Q: What are we starting from?

A: A nanobody, numbered sequentially, against a putative lumazine-binding protein from Chryseolinea. All structures and binding effects here are predictions, not measurements.

Target: METTISTLVENYVSALAQRSVETIDSLLHPEFKVIVNKSVPHQLSAFLSKTNYLDMIRSGKAGGDDYQIEDLSLHVMGPTAMAQYTLRGRQTIMHVFLQLIQEGEDWRIVSNMPYVTACAHA

Starting nanobody: QVQLVESGGGSVQAGGSLRLSCVASGDTSNISSMGWFRQAPGKEREGVAALFPRLRITYYADSVKGRFTVSLDNAKNTVYLQMNSLKPEDTALYYCAAREIRPGGTVRPNDIDYWGQGTQVTVSA

This is the structural model for those sequences.
Amino acid sequence: METTISTLVENYVSALAQRSVETIDSLLHPEFKVIVNKSVPHQLSAFLSKTNYLDMIRSGKAGGDDYQIEDLSLHVMGPTAMAQYTLRGRQTIMHVFLQLIQEGEDWRIVSNMPYVTACAHA
Amino acid sequence: QVQLVESGGGSVQAGGSLRLSCVASGDTSNISSMGWFRQAPGKEREGVAALFPRLRITYYADSVKGRFTVSLDNAKNTVYLQMNSLKPEDTALYYCAAREIRPGGTVRPNDIDYWGQGTQVTVSA
Repeated sequence: METTISTLVENYVSALAQRSVETIDSLLHPEFKVIVNKSVPHQLSAFLSKTNYLDMIRSGKAGGDDYQIEDLSLHVMGPTAMAQYTLRGRQTIMHVFLQLIQEGEDWRIVSNMPYVTACAHA
Repeated sequence: QVQLVESGGGSVQAGGSLRLSCVASGDTSNISSMGWFRQAPGKEREGVAALFPRLRITYYADSVKGRFTVSLDNAKNTVYLQMNSLKPEDTALYYCAAREIRPGGTVRPNDIDYWGQGTQVTVSA
């Protein structure tokens, strides 16, 4: 189970690095959301749909970095799981919580809740 | 293509130790994970240990935790399985396995790209 989810995370990050929208689409649940909590004035928390997220990747607004996965940990409870890791790119460091569910034999990502700590946001 | 060649199998009394080796050759640049499976007579092949070099994570079957250790020598493209406190129930044909990073959707537990020929481990009571 953990090997399946660890492989899925590696495939997801590789697809994100390459902006392979078709691969990412297949790993995401239809109800997938990105959940970004705003911590600065004049911004609101964002709940991005799967379609909006894929559009951001397609247009170059997300993904496409040379990512390294650090400190991956998994918590699996039956057909539900959470993955936590740091995603280190050239411009940003993202601290990621993923939630995953199993439907049948297939695991899919249902949410991505990132916290971005930029390397010198210029 | 990747070729996997196991060695180090043999016979040992219960409580003994063995170290298996698996040398990987060919184009290994796209390997996501490497590990070990085993198959006892009349049983299905089961996962024993897995190593994700880029993630720096190892996984073990519950039946071998604390007794077996998987490790990798990157310079030699060699994966090892150190087997301590061996039990008769560990008797099996041990296979080296490798999985590539794949484009596509979901991942299945038995979706292995490369298998070795296997090396026999026999543990007598």

Q: How does it sit?

A: Along the target's first helix. In CDR2, Phe52 and Tyr59 cover the helix's start, while Leu55 and Ile57 reach target Leu72. Ser32 in CDR1 hydrogen-bonds to target Glu10, and CDR3 meets the helix and target Asp106.

Q: Tyr59 rests on target Glu2, Thr3 and Ser6, hydrogen-bonding to the last. Verdict on histidine in place of Tyr59?

A: Predicted beneficial, so it becomes the working design. His59 keeps the Thr3 and Ser6 contacts, and binder Arg54 gains a salt bridge to target Glu10. The smaller ring may let CDR2 settle better.

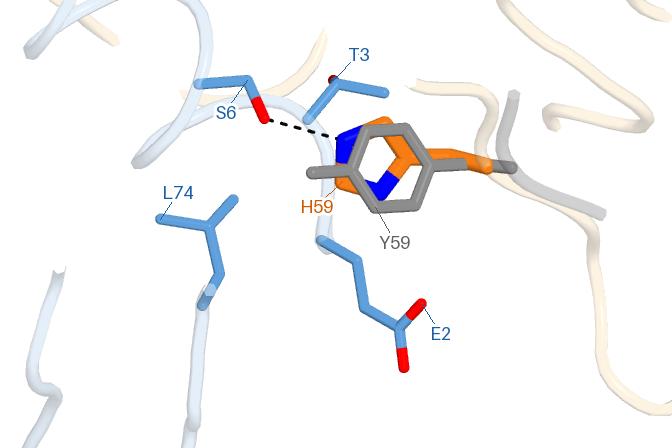
Histidine in place of Tyr59 near target Glu2, Thr3 and Ser6, with the old side chain gray, the new orange and the target blue. The close-ups each come from a single predicted structure, whose polar contacts are dashed; some don't hold up in repeat predictions, and the text doesn't count them.

Q: In CDR3, Ile101 grazes the helix and Arg108 pairs with target Asp106. How would glycine in place of Ile101 and leucine in place of Arg108 change the interaction?

A: They would greatly weaken predicted binding, leaving no reliable pose. Lost charge pairing or a floppier loop could be responsible.

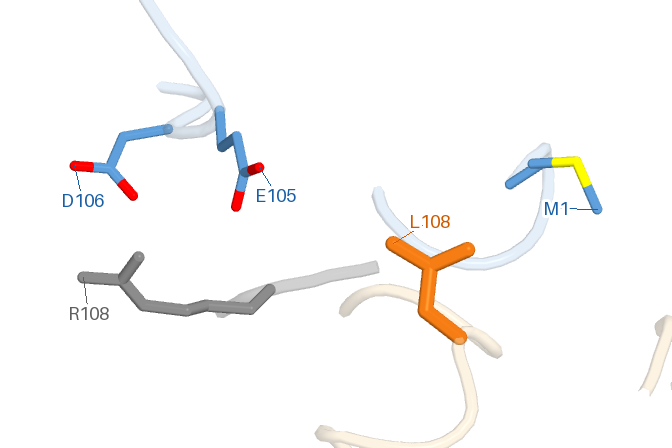
Leucine in place of Arg108, overlaid on the earlier pose near target Glu105 and Asp106.

Q: Ser32 hydrogen-bonds to target Glu10. Does isoleucine in place of Ser32 cost us anything?

A: Yes, predicted binding drops sharply, with no trustworthy placement. Isoleucine cannot make that side-chain bond, which may matter in this setting.

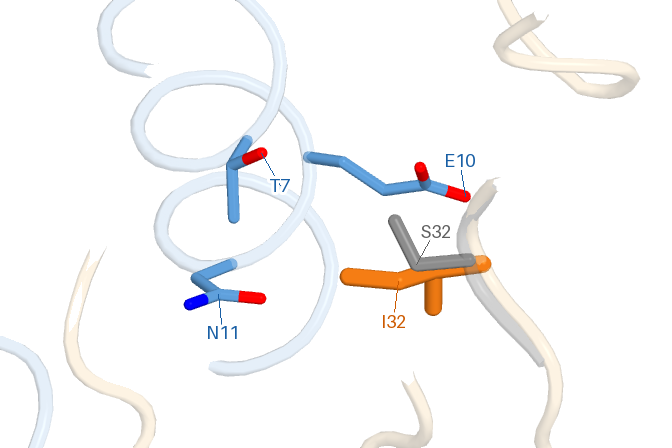
Isoleucine in place of Ser32, overlaid on the earlier pose near target Thr7 and Glu10.

Q: CDR3's Val107 lies against target Thr4, Thr7 and Leu8. Verdict on alanine in place of Val107?

A: Predicted detrimental. Alanine only brushes other residues, including target Ser26 and Leu27, and is probably too small to fill valine's spot in this pose.

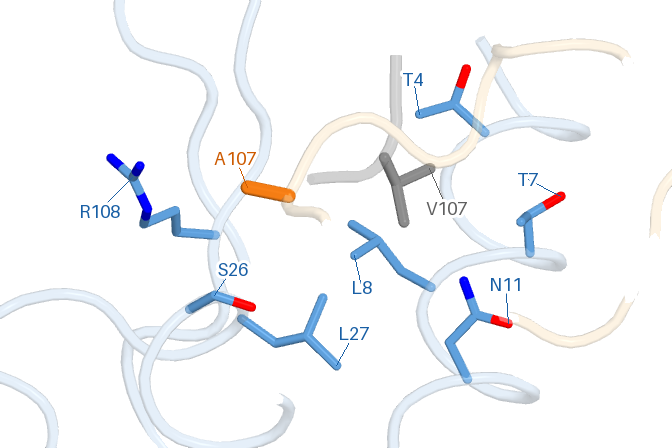
Alanine in place of Val107 near target Thr4, Thr7 and Leu8.

Q: Arg99 touches target Thr7, Ile101 skims the helix, Arg102's backbone bonds to target Asn11, and Asn110 has no lasting contact. How would tyrosine in place of both Arg99 and Ile101, histidine in place of Arg102 and proline in place of Asn110 change things?

A: They would severely weaken modelled binding, and no clear pose emerges. Three aromatic rings and a proline may distort CDR3.

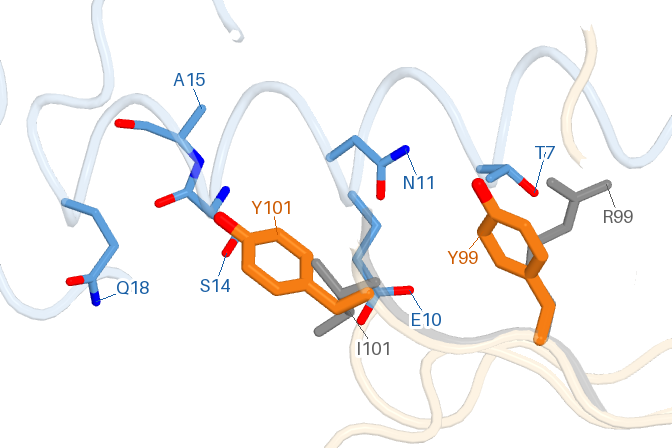
Tyrosines in place of Arg99 and Ile101, overlaid on the earlier pose near target Thr7, Asn11 and Ser14.

Q: Ser32 still bonds to target Glu10, while CDR2's Arg56 has no stable partner. Do phenylalanine in place of Ser32 and lysine in place of Arg56 cost anything?

A: Yes, a large predicted loss, without a dependable pose. The ring may crowd the helix, though neither mutation is tested alone.

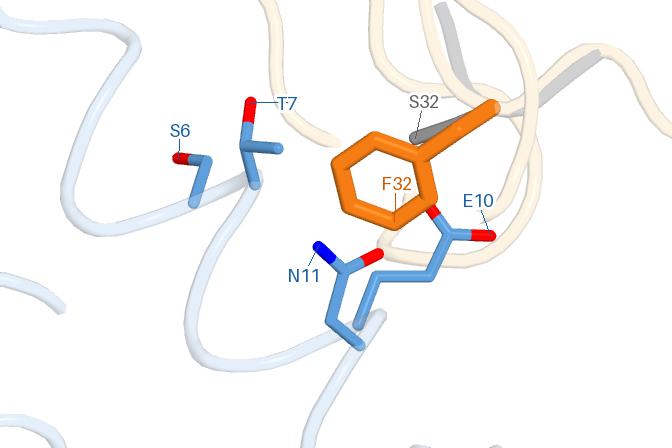
Phenylalanine in place of Ser32, overlaid on the earlier pose near target Thr7 and Glu10.

Q: With Ser32 on target Glu10 and Ile101 grazing the helix, what is the verdict on isoleucine in place of Ser32 plus leucine in place of Ile101?

A: Predicted beneficial, and both carry forward. Ile32 packs against target Thr7 and Glu10, and Leu101 against Asn11 and Ser14. Since Ile32 alone fares badly, leucine's closer fit probably makes that packing workable.

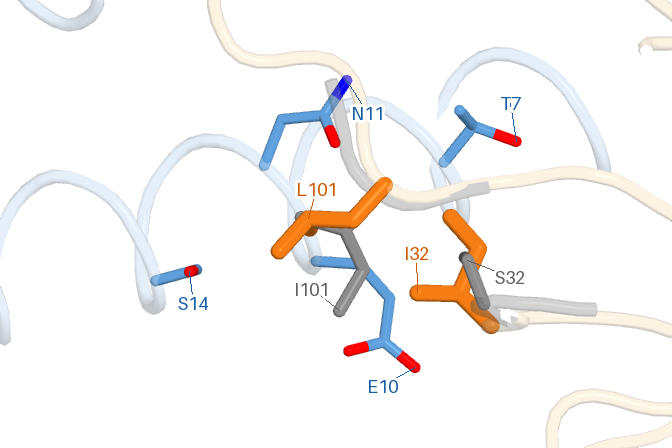
Isoleucine in place of Ser32 and leucine in place of Ile101, near target Thr7, Glu10, Asn11 and Ser14.

Q: Ile32 and Leu101 hold the helix, Ile57 covers target Leu72 and Leu74, and His59 bonds to target Glu2 and Ser6. How would serine in place of Ile32, threonine in place of Ile57, tyrosine in place of His59 and proline in place of Leu101 change the interaction?

A: They would weaken predicted binding drastically, with no credible pose. Stripping several hydrophobic contacts at once is a plausible cause.

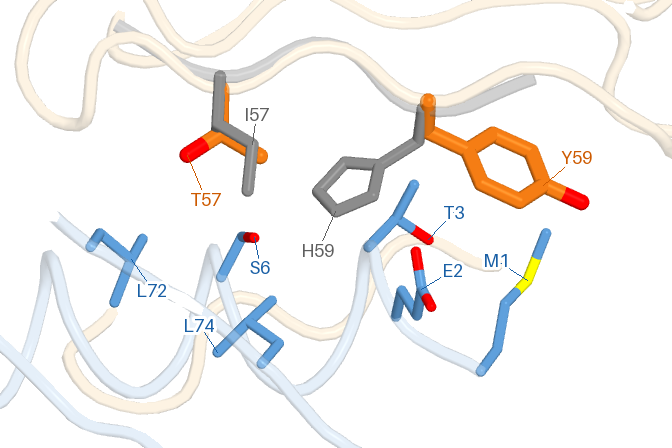
Tyrosine in place of His59 and threonine in place of Ile57, overlaid on the earlier pose near target Ser6, Leu72 and Leu74.

Q: Leu55 nestles among target Ser6, Glu10, Ile69 and Leu72. Does serine in place of Leu55 cost anything?

A: Yes, expected binding falls steeply and the pose becomes uncertain. This arrangement apparently depends on leucine's bulk.

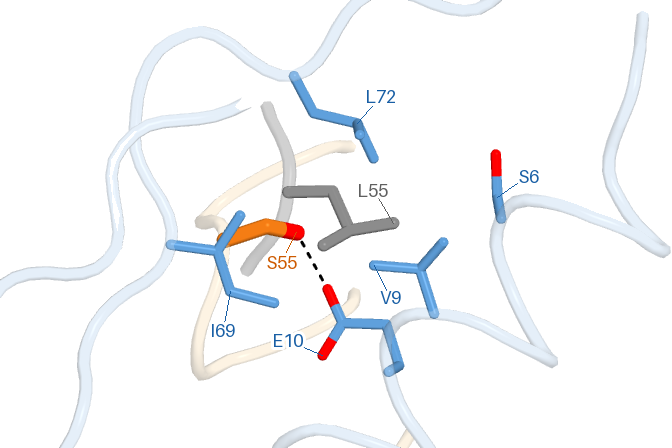
Serine in place of Leu55 near target Ser6, Glu10, Ile69 and Leu72.

Q: CDR2's Ala50 just reaches target Thr3. Verdict on leucine in place of Ala50?

A: Predicted roughly neutral, so the working design stays. Leucine meets target Met1 and Thr3, but binder Val107 loses target Leu8, perhaps cancelling the gain.

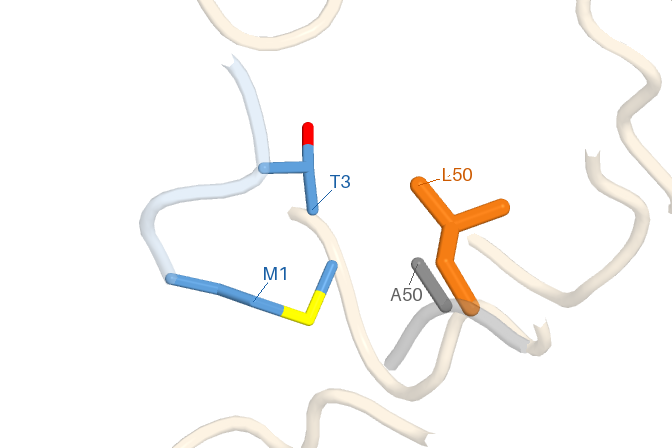
Leucine in place of Ala50 near target Met1 and Thr3.

Q: Leu101 sits on target Asn11 and Ser14, and Gly105's backbone bonds to target Ser26. How would threonine in place of Leu101 and glutamate in place of Gly105 change the interaction?

A: They would weaken it greatly in the prediction, leaving no settled pose. Threonine may be too short, or CDR3 may need glycine's flexibility.

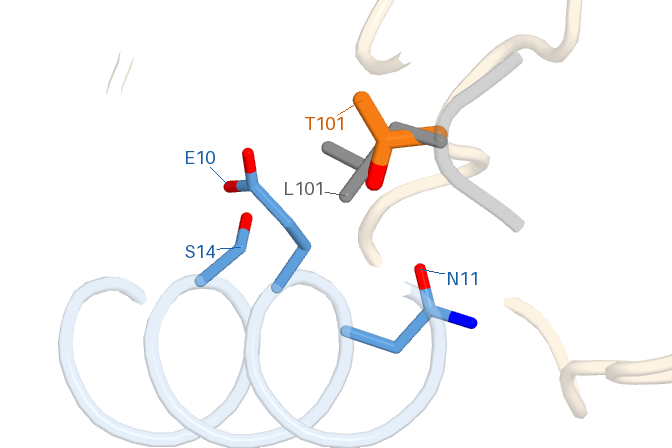
Threonine in place of Leu101, overlaid on the earlier pose near target Asn11 and Ser14.

Q: Arg54 pairs with target Glu10, and Gly105 bonds to target Ser26. Do leucine in place of Arg54 and glutamate in place of Gly105 cost anything?

A: Yes, predicted binding suffers heavily, with no convincing pose. Leucine cannot form the salt bridge, but Glu105 appears in both this variant and the previous one, so blame is uncertain.

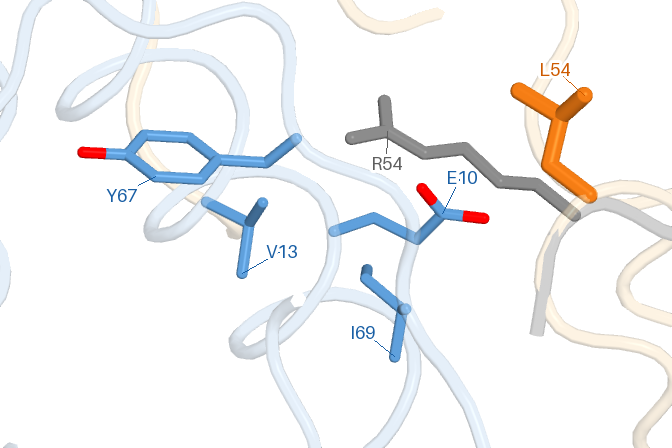
Leucine in place of Arg54, overlaid on the earlier pose near target Glu10 and Ile69.

Q: Leu55 sits between the helix and target Leu72, Arg99 bonds to target Thr3, Thr106 to target Asp106, and Val107 covers the helix's start. Verdict on serine in place of Leu55, glutamine in place of Arg99, isoleucine in place of Thr106 and alanine in place of Val107?

A: Predicted beneficial, giving a new working design with a shifted pose. Ser55 makes a backbone-to-backbone hydrogen bond with target Leu72. Ile106 packs against target Asn11, Ala107's backbone bonds to it, and Gln99 skims target Thr7. Ser55 and Ala107 each hurt alone, so their small size probably helps only in this new seating.

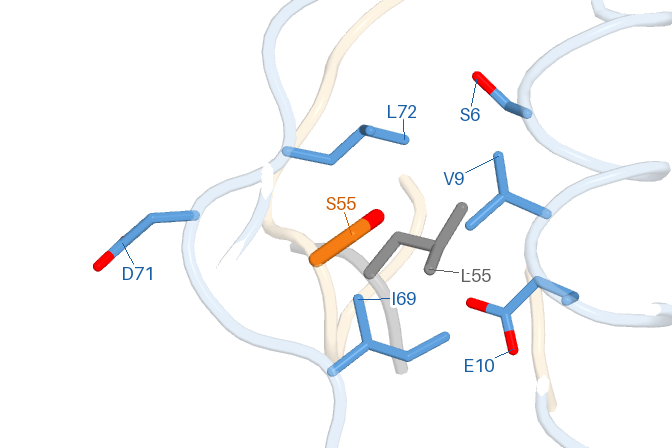
Serine in place of Leu55 near target Ile69, Asp71 and Leu72.

Q: Arg54 meets target Glu10 and Ile69, and Ile57 covers target Leu72 and Leu74. How would glutamine in place of Arg54 and arginine in place of Ile57 change the interaction?

A: They would weaken computed binding sharply, with no reliable placement. Removing a salt bridge while putting charge on a hydrophobic patch probably explains it.

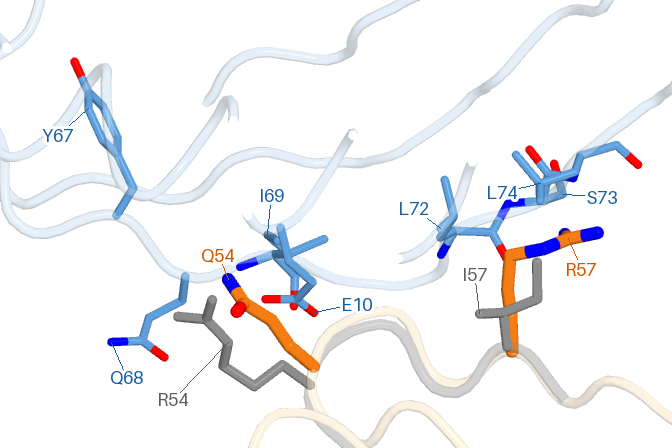
Glutamine in place of Arg54 and arginine in place of Ile57, overlaid on the earlier pose near target Glu10, Leu72 and Leu74.

Q: Ser55 bonds to target Leu72, His59 to target Glu2 and Ser6, and Ala107 to target Asn11, while Leu101 lies on the helix. Do leucine in place of Ser55, tyrosine in place of His59, isoleucine in place of Leu101 and valine in place of Ala107 cost anything?

A: Yes, predicted binding is lost, though less drastically. The pose shifts, and Leu55 and Val107 regain their old packing. That apparently fails to repay the lost backbone bonds to target Leu72 and Asn11.

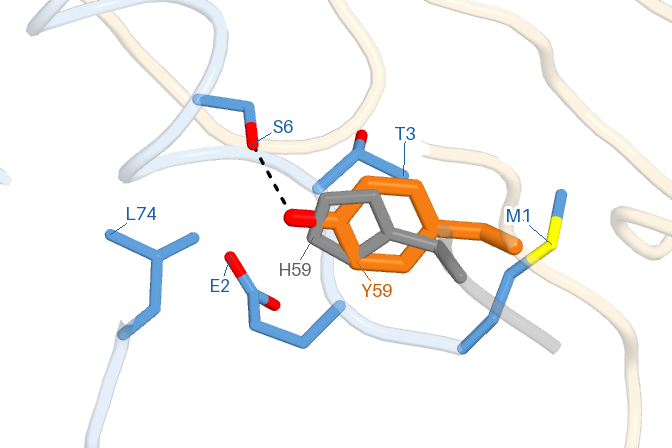
Tyrosine in place of His59 near target Glu2, Thr3 and Ser6.

Q: Ile32, Arg54 and Leu101 converge on target Glu10, and Pro109 rests on target Thr4 and Thr7. Verdict on proline in place of Ile32, lysine in place of Arg54, glutamate in place of Leu101 and alanine in place of Pro109?

A: Predicted strongly detrimental, with no dependable pose. Glu101 may repel target Glu10, and the proline changes may reshape the loops.

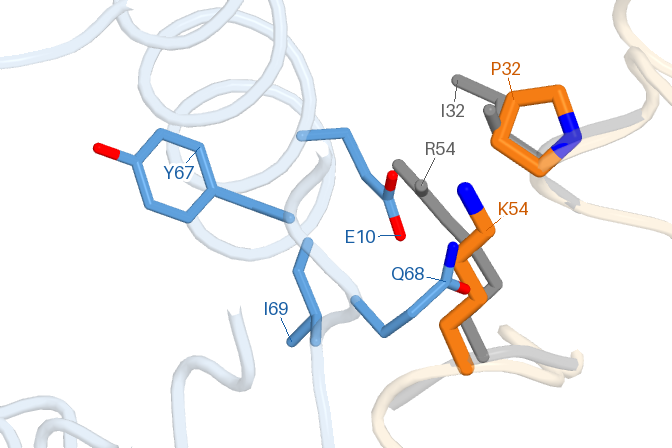
Lysine in place of Arg54 and proline in place of Ile32, overlaid on the earlier pose near target Glu10 and Ile69.

Q: Which design comes out best?

A: The working design with Ile32, Ser55, His59, Gln99, Leu101, Ile106 and Ala107. Its predicted binding far exceeds the start's, and its modelled interface is confident.

Final nanobody: QVQLVESGGGSVQAGGSLRLSCVASGDTSNIISMGWFRQAPGKEREGVAALFPRSRITHYADSVKGRFTVSLDNAKNTVYLQMNSLKPEDTALYYCAAQELRPGGIARPNDIDYWGQGTQVTVSA

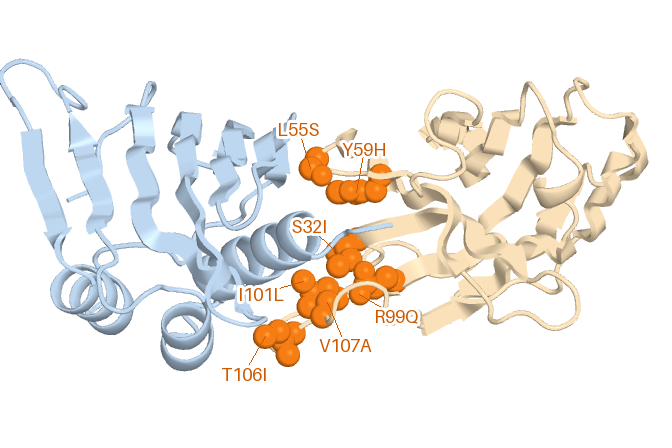
The final complex, with the target pale blue, the binder pale orange and changed side chains as orange spheres.

Q: What does this target want from a binder?

A: The predictions favor surrounding target Glu10 with a positive Arg54 and hydrophobic Ile32, Phe52 and Leu101. They favor His59 hydrogen-bonding to target Glu2 and Ser6, and hydrophobic Ile57 on target Leu72 and Leu74. Small residues at binder positions 55 and 107 suit backbone bonds to target Leu72 and Asn11, in combination with Gln99 and Ile106.

They disfavor introducing Ile32, Ser55 or Ala107 alone. Variants that replace Arg54, make position 57 polar, shorten or charge position 101, or put glutamate at 105 also fare poorly, though always with other mutations present.